# Side-chain replacements in a minibinder against a COQ9 family protein

The target is a COQ9 family protein from Zavarzinia.

Target sequence: MTDATADDLALRLLDAMMMHVPFDGWSQAAIDNAAKDLGVDPLLARNALPRGAFDAIALHSARADKRMIEALQARGLDGLKIREKIALAVRTRLEQCEAERESVRRAVQFLALPPGAPLAARLLYTTVDAIWRGIGDASGSEDFSFYSKRAILAGVYSATLAFWLQDDSEGRAETWSFLDRRIDNVMQLGKLRTRVDPLLKALPSPLSALMRLRDAVSSRKAG

Starting binder sequence: SHALTTFLILFSILANAVEDGRRYRRRVGEDDGEEENERRVREFTRFGLLFLAFVLVYLLAHQ

The predicted pose of the binder on its target:
């Protein structure tokens, strides 16, 4: 047994799972079938993926994030505007999964159920963070723009992913046009925000009201 | 302020994405039948609503 076997075995199982997931789902059955195909002891397979489908989906997402970063680094981003960098990163991330699109659809379905929601949030954040860092964004977590950038890109990315799963056009060309339109929405609303933001600050916000209530509940003596 | 503005941008992105998806399904989905097209639109909309709920919690946690 080689020392690299635990991490390598998980990746080998993931690869072997891809032909099973469309039929069995992201499930222990798919993992067991992958182990059988590889001639691997079922106990070793379960030790490599101790949380089963959750670990397998997480590994798939992490590998796709890594492949995206490597592809962006290999291509280089010099000369691209920020919107072009975003479009390229999102497109690269989804195109890396083209051969496994049915497995991705099944993963989204799995994650849409309540037990999957925490993992869905973590994987979405991780991918979005990887995109921002991969295109060279240096903002830190102490800046609110750090959080708003990730929230906005999460919206763009997740909408594009959902469309990509439904898009039957050649080369998913309709998806890439959809992505450009969503990025355009962000850019145009950013311009509108700078013109109307002073007026919005004059109005009470629903979030501000909720936060005041939260603060009042937690701080009995402060006020 | 920034949190409200960010939420409004995300709501607008979701609204445009849902409408764009409906137009796409109408244009290419006539051969798929009405039930299948409505199911796909419903899945897209449900995903968007869950995403908005998550984003609201995320923004409140980081205000």
């Amino acid at each position: 047994m080689t020392d690299a076997t635990a991490d390598d075995l998980a990746l080998r199982l993931l690869d072997a799972m891809m032909m099973h997931v469309p039929f069995d789902g992201w499930s222990q059955a798919a993992i067991d079938n992958a182990a059988k195909d590889l001639g691997v002891d079922p106990l070793l397979a379960r030790n490599a993926l101790p949380r089963g489908a959750f670990d397998a989906i997480a590994l798939h997402s992490a590998r796709a994030d890594k492949r995206m970063i490597e592809a962006l680094q290999a291509r280089g981003l010099d000369g691209l505007k920020i919107r072009e960098k975003i479009a390229l990163a999102v497109r690269t991330r989804l195109e890396q999964c083209e051969a496994e699109r049915e497995s991705v659809r099944r993963a989204v379905q799995f994650l849409a159920l309540p037990p999957g929601a925490p993992l869905a949030a973590r994987l979405l954040y991780t991918t979005v963070d990887a995109i921002w860092r991969g295109i060279g964004d240096a903002s830190g977590s102490e800046d609110f723009s750090f959080y708003s950038k990730r929230a906005i890109l999460a919206g763009v990315y997740s909408a594009t992913l959902a469309f990509w799963l439904q898009d039957d056009s050649e080369g998913r060309a309709e998806t890439w046009s959809f992505l450009d339109r969503r990025i355009d929405n962000v850019m145009q609303l950013g311009k509108l925000r700078t013109r109307v933001d002073p007026l919005l600050k004059a109005l009470p916000s629903p979030l501000s009201a909720l936060m005041r209530l939260r603060d009042a509940v937690s701080s009995r003596k402060a006020g | 302020s920034h949190a409200l503005t960010t939420f409004l941008i995300l709501f607008s992105i979701l609204a445009n994405a849902v409408e764009d998806g409906r137009r796409y399904r109408r244009r290419v989905g006539e051969d798929d039948g009405e039930e299948e097209n409505e199911r796909r639109v419903r899945e897209f909309t449900r995903f968007g609503l869950l995403f908005l709920a998550f984003v609201l919690v995320y923004l409140l946690a980081h205000q």

All structures and binding effects described here are predicted by computation, not measured in the laboratory.

Candidate 1. F54K puts lysine on the binder's second helix, in place of a phenylalanine that rests on target A121. The variant's predicted affinity stays about level with that of the starting design, which remains the incumbent, the design to beat. K54 lies against target A117 and A120 and hydrogen-bonds to the backbone of L111. Elsewhere, binder F44 gains target F178, while binder F51 trades target A154 and G155 for S158, and binder T6 loses target I152. These gains and losses may simply cancel.

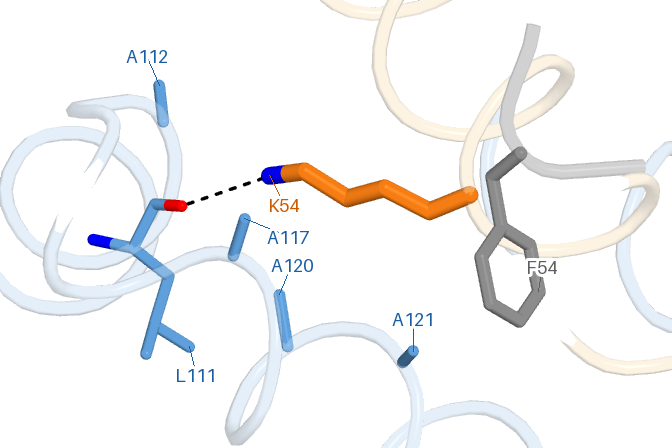
F54K, with the old side chain in gray, the new one in orange, and target residues including L111, A117, A120 and A121 in blue. The close-ups each come from a single predicted structure, whose polar contacts are dashed; the description keeps to bonds found in a majority of the models.

Candidate 2. A17F enlarges a first-helix alanine that sits against target F178. Computed scoring places it far below the incumbent. No reliable bound arrangement emerges, so there are no new contacts to inspect. A reasonable inference is that the helix passes too close to the target here to admit a ring.

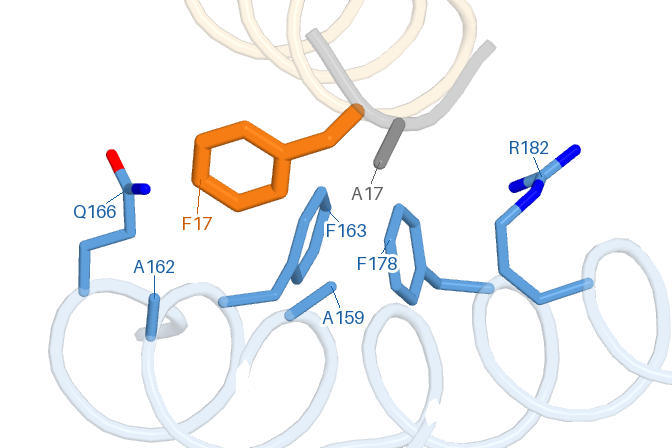
A17F beside target A159, A162, F163, F178 and R182.

Candidate 3. Y24N/F44R replaces an aromatic residue on each helix. Binder Y24 touches target F163, D167 and E174, hydrogen-bonding to D167 and the backbone of D168, while binder F44 leans on target A162. Built into the incumbent, the pair is predicted to loosen binding greatly. The binder finds no convincing placement. Losing both rings probably removes useful nonpolar contact, but neither replacement can be blamed individually.

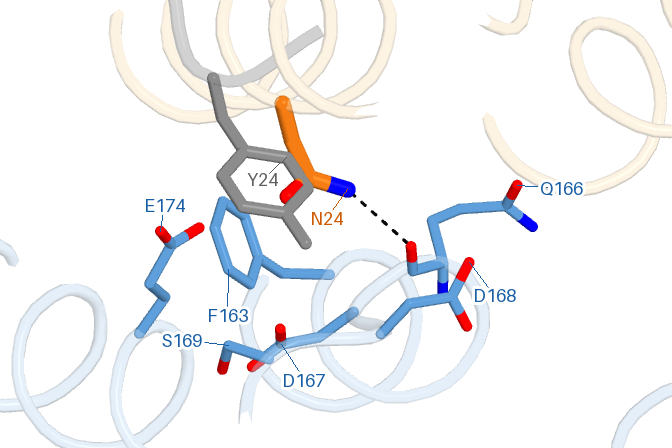
Y24N near target F163, D167, D168 and E174.

Candidate 4. A17D/F51D introduces aspartates where binder A17 meets target F178 and where binder F51 covers target L124, A154 and G155. This variant's affinity is expected to sink far below the incumbent's. Its bound position is uncertain. Burying a carboxylate against nonpolar surface strips away its water with little in return, a cost that could apply at either site.

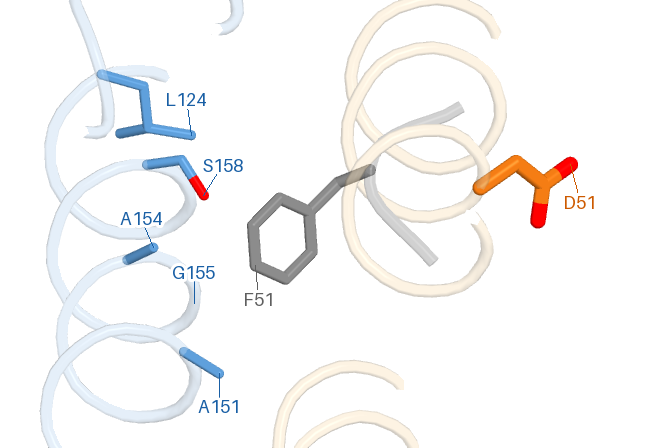
F51D, overlaid on the earlier design's pose, with target L124, A154, G155 and S158.

Candidate 5. A3E/D20A moves a negative charge along the first helix. Binder A3 only grazes target F144, whereas binder D20 contacts target F178 and forms salt bridges with R181 and R182. The calculation ranks the pair far beneath the incumbent. It yields no trustworthy complex. Loss of the salt bridges is the likelier cause, since alanine cannot pair with arginine, although the two replacements are not tested separately.

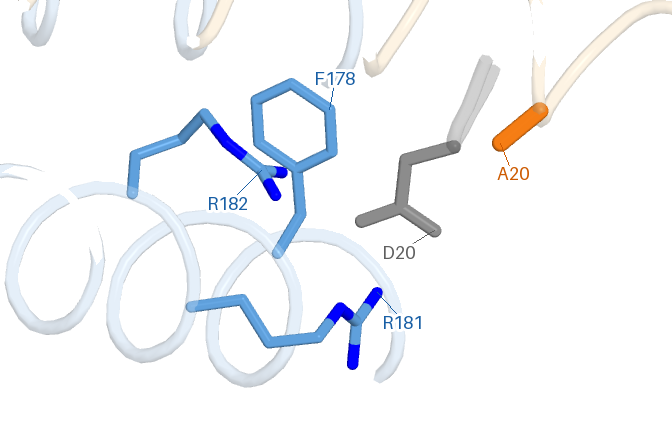
D20A, overlaid on the earlier design's pose, with target F178, R181 and R182.

Candidate 6. L10V shortens a first-helix leucine that lies on target A151 and I152. Introduced into the incumbent, it roughly preserves predicted binding and is not carried forward. V10 reaches the same target residues, which suggests that a smaller aliphatic side chain is enough for this nonpolar patch.

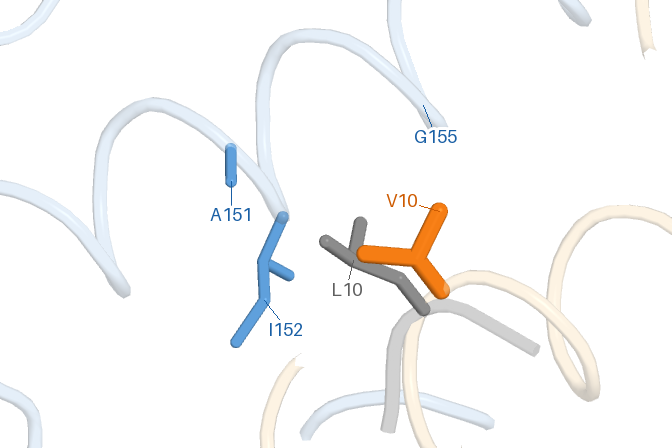
L10V against target A151, I152 and G155.

Candidate 7. G21F/F51V adds a ring to the first helix and removes one from the second. Binder G21 scarcely reaches target F163, and binder F51 sits over target L124, A154 and G155. The variant's modelled affinity rises far above the incumbent's, and it becomes the new incumbent. F21 settles against target F163 and Q166, while V51 touches target S158. Binder F44 gains target F178, binder F47 gains target V108, and binder F54 moves from target A121 to A117. Phenylalanine plausibly fills space that glycine leaves empty, and it also favors a helix more than glycine does. The smaller valine may let the second helix seat differently. Because the replacements arrive together, the credit belongs to the pair.

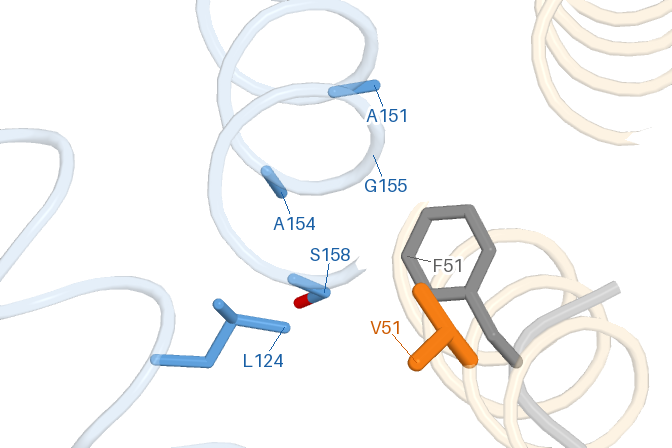
F51V among target L124, A154, G155 and S158.

Candidate 8. A17Y/V55F places rings at binder A17, which touches target F178, and binder V55, which touches target A151. Scored against the target, the pair is predicted to fall far below the incumbent. Y17 meets target A159 and R182, and F55 stays on target A151, but the whole binder shifts. Its I9, I13 and N16 lose contact with target I152, V186 and N185, respectively. Tyrosine may be prying the first helix away, consistent with the result for A17F, though V55F could contribute.

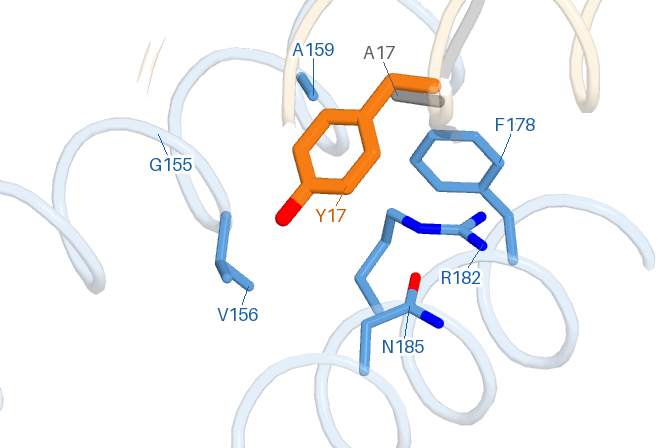
A17Y with target A159, F178, R182 and N185.

Candidate 9. Y24H/F47S changes binder Y24, which touches target F163 and E174 and hydrogen-bonds to the D167–D168 loop, along with binder F47, which spans target V108, S158 and A162. Engineered into the incumbent, the pair leaves computed binding about the same and is not kept. H24 retains target F163 and hydrogen-bonds to E174. S47 makes no lasting contact, and binder F54 regains target A121. Histidine seems able to cover part of tyrosine's role, and the F47 ring may be dispensable, unless opposing effects hide each other.

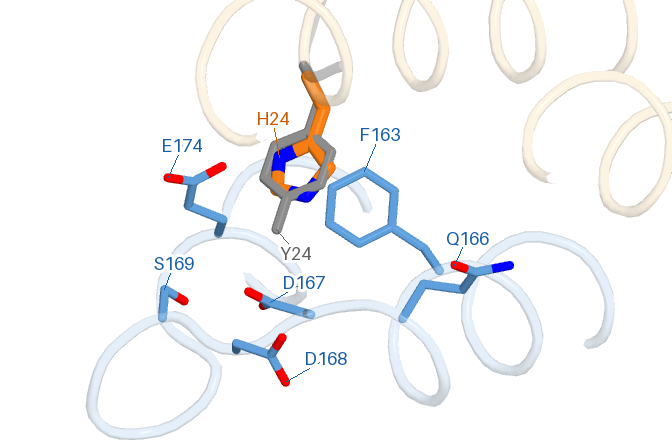
Y24H alongside target F163, D167, D168 and E174.

Candidate 10. I13L changes the branching of a first-helix side chain that contacts target V186. Predicted affinity stays about level, so the incumbent stands. L13 touches target R182 instead. Leucine matches isoleucine in size and nonpolar character, so it probably exchanges one contact for a comparable one.

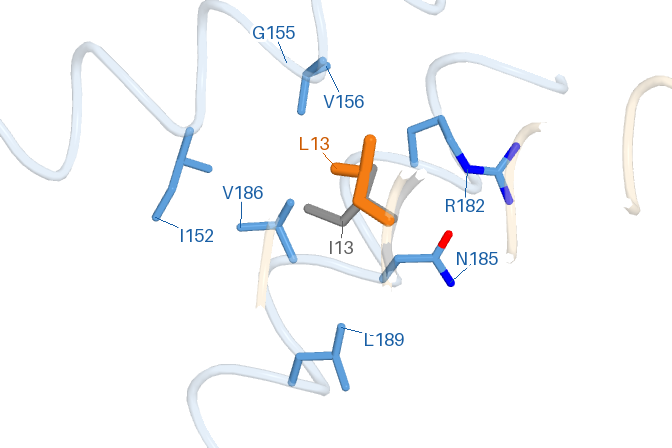
I13L near target R182, N185, V186 and L189.

Candidate 11. Y58I replaces a second-helix tyrosine that lies against target Y125 and Y147 and hydrogen-bonds to R150. Computed scoring puts it level with the incumbent, which is retained. I58 has no consistent partner on the target. Meanwhile, binder L14 gains target G155, and binder L10 loses target A151 and I152. The contacts do not explain why giving up the tyrosine costs so little.

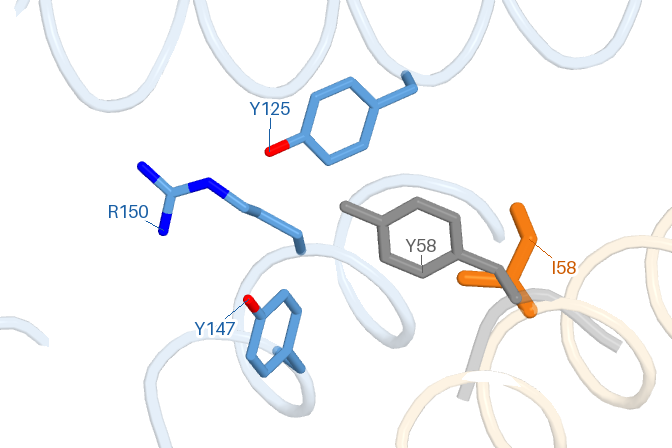
Y58I with target Y125, Y147 and R150.

Candidate 12. Y58I/L59M again takes the tyrosine away from target Y125, Y147 and R150, and also changes binder L59, which rests on target A151. Together, the replacements are expected to preserve binding, and neither is adopted. I58 just brushes target A121, M59 keeps target A151, and binder L10 and L14 change contacts as in the previous candidate. Flexible, nonpolar methionine appears to be an adequate substitute for leucine here.

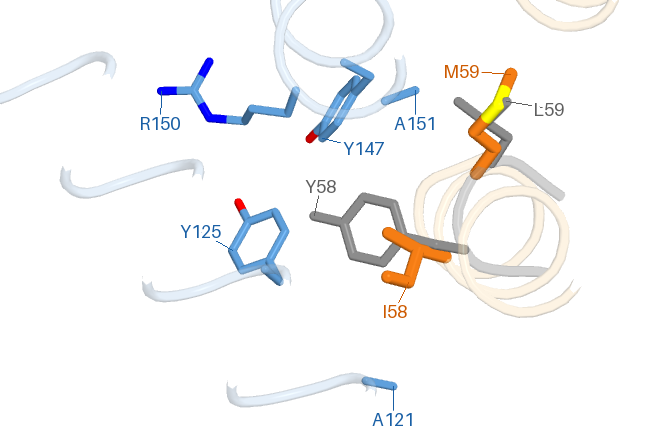
Y58I/L59M beside target A121, Y125, Y147, R150 and A151.

Candidate 13. F54K returns, now in a binder carrying G21F/F51V, where F54 contacts target A117 and A120. The variant's predicted affinity climbs above the incumbent's, and it takes over as incumbent. K54 lies along target A120 and A121. Farther away, binder H2 gains contact with target F144 and a hydrogen bond to R193, while binder Y24 loses its bond to the backbone of target D168. Binder L10 and L14 change contacts as they do with Y58I. Lysine's hydrocarbon stem can cover alanines while its charged tip stays in water. Since the same replacement is neutral in candidate 1, its benefit probably depends on how G21F/F51V seats the binder.

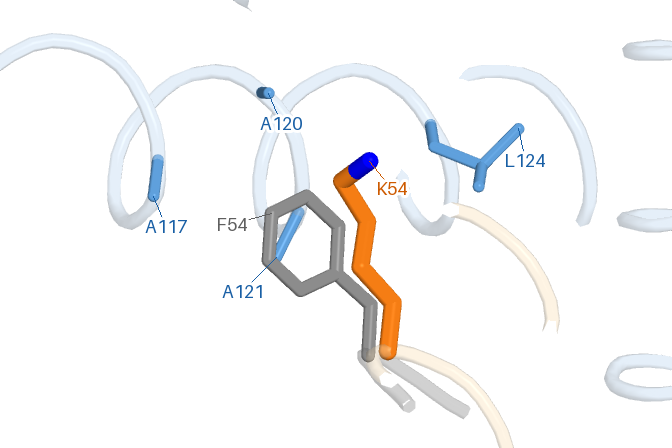
F54K against target A117, A120, A121 and L124.

Candidate 14. T5S removes a methyl group from a first-helix threonine that leans on target R193. The prediction places it about even with the incumbent, so threonine stays. S5 hydrogen-bonds to the same arginine, which may make up for the lost packing.

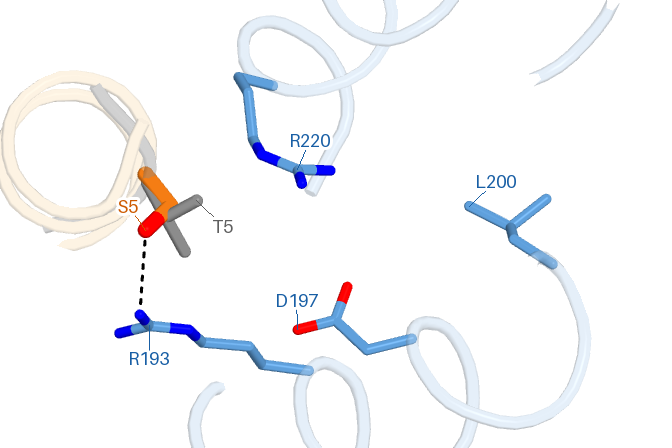
T5S near target R193, D197 and L200.

Candidate 15. H2D/T5S changes both binder residues that meet target R193. H2 hydrogen-bonds to it and also touches target F144, while T5 rests against it. Added to the incumbent, the pair leaves modelled binding essentially unchanged and is not retained. D2 forms a salt bridge with target R193 but no longer touches F144, and S5 both contacts and hydrogen-bonds to the arginine. A salt bridge near the end of a helix probably competes with water and may only repay the contacts that histidine provided.

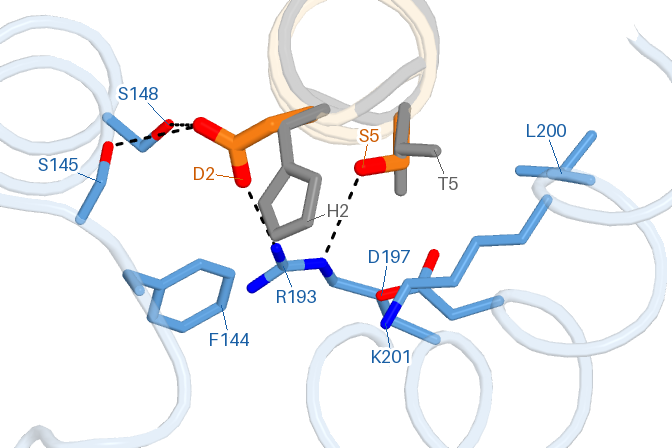
H2D/T5S with target F144, R193 and D197.

The best design overall is candidate 13. It carries G21F/F51V/F54K and is predicted to bind far better than the starting design, with a confidently modelled interface.

Final binder sequence: SHALTTFLILFSILANAVEDFRRYRRRVGEDDGEEENERRVREFTRFGLLVLAKVLVYLLAHQ

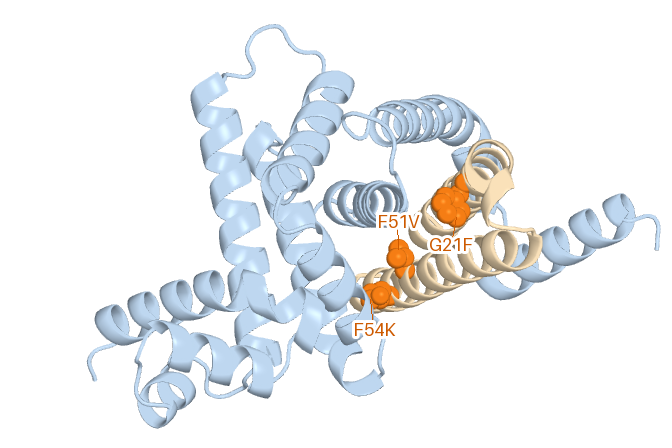
The whole final complex, with the target in pale blue, the binder in pale orange, and the G21F/F51V/F54K side chains as orange spheres.

For this target, the predictions favor a first helix with aliphatic side chains at binder positions 9 and 13, facing target I152, V186 and L189. They also favor a small alanine at 17 against target F178 and, probably, an acidic residue at 20 for target R181 and R182. Rings at binder positions 21, 24 and 44 gather around target F163. On the second helix, the preferred combination has valine at 51, together with F21, and lysine at 54 over target A120 and A121 once that pair is present.

Binder positions 2, 5, 10, 13, 47, 58 and 59 accept the replacements tried with little change in predicted binding. The predictions argue against bulk at position 17. Less certainly, because these changes come in pairs, they also argue against aspartates at 17 and 51, removing the acid at 20, and losing the rings at 24 and 44 together.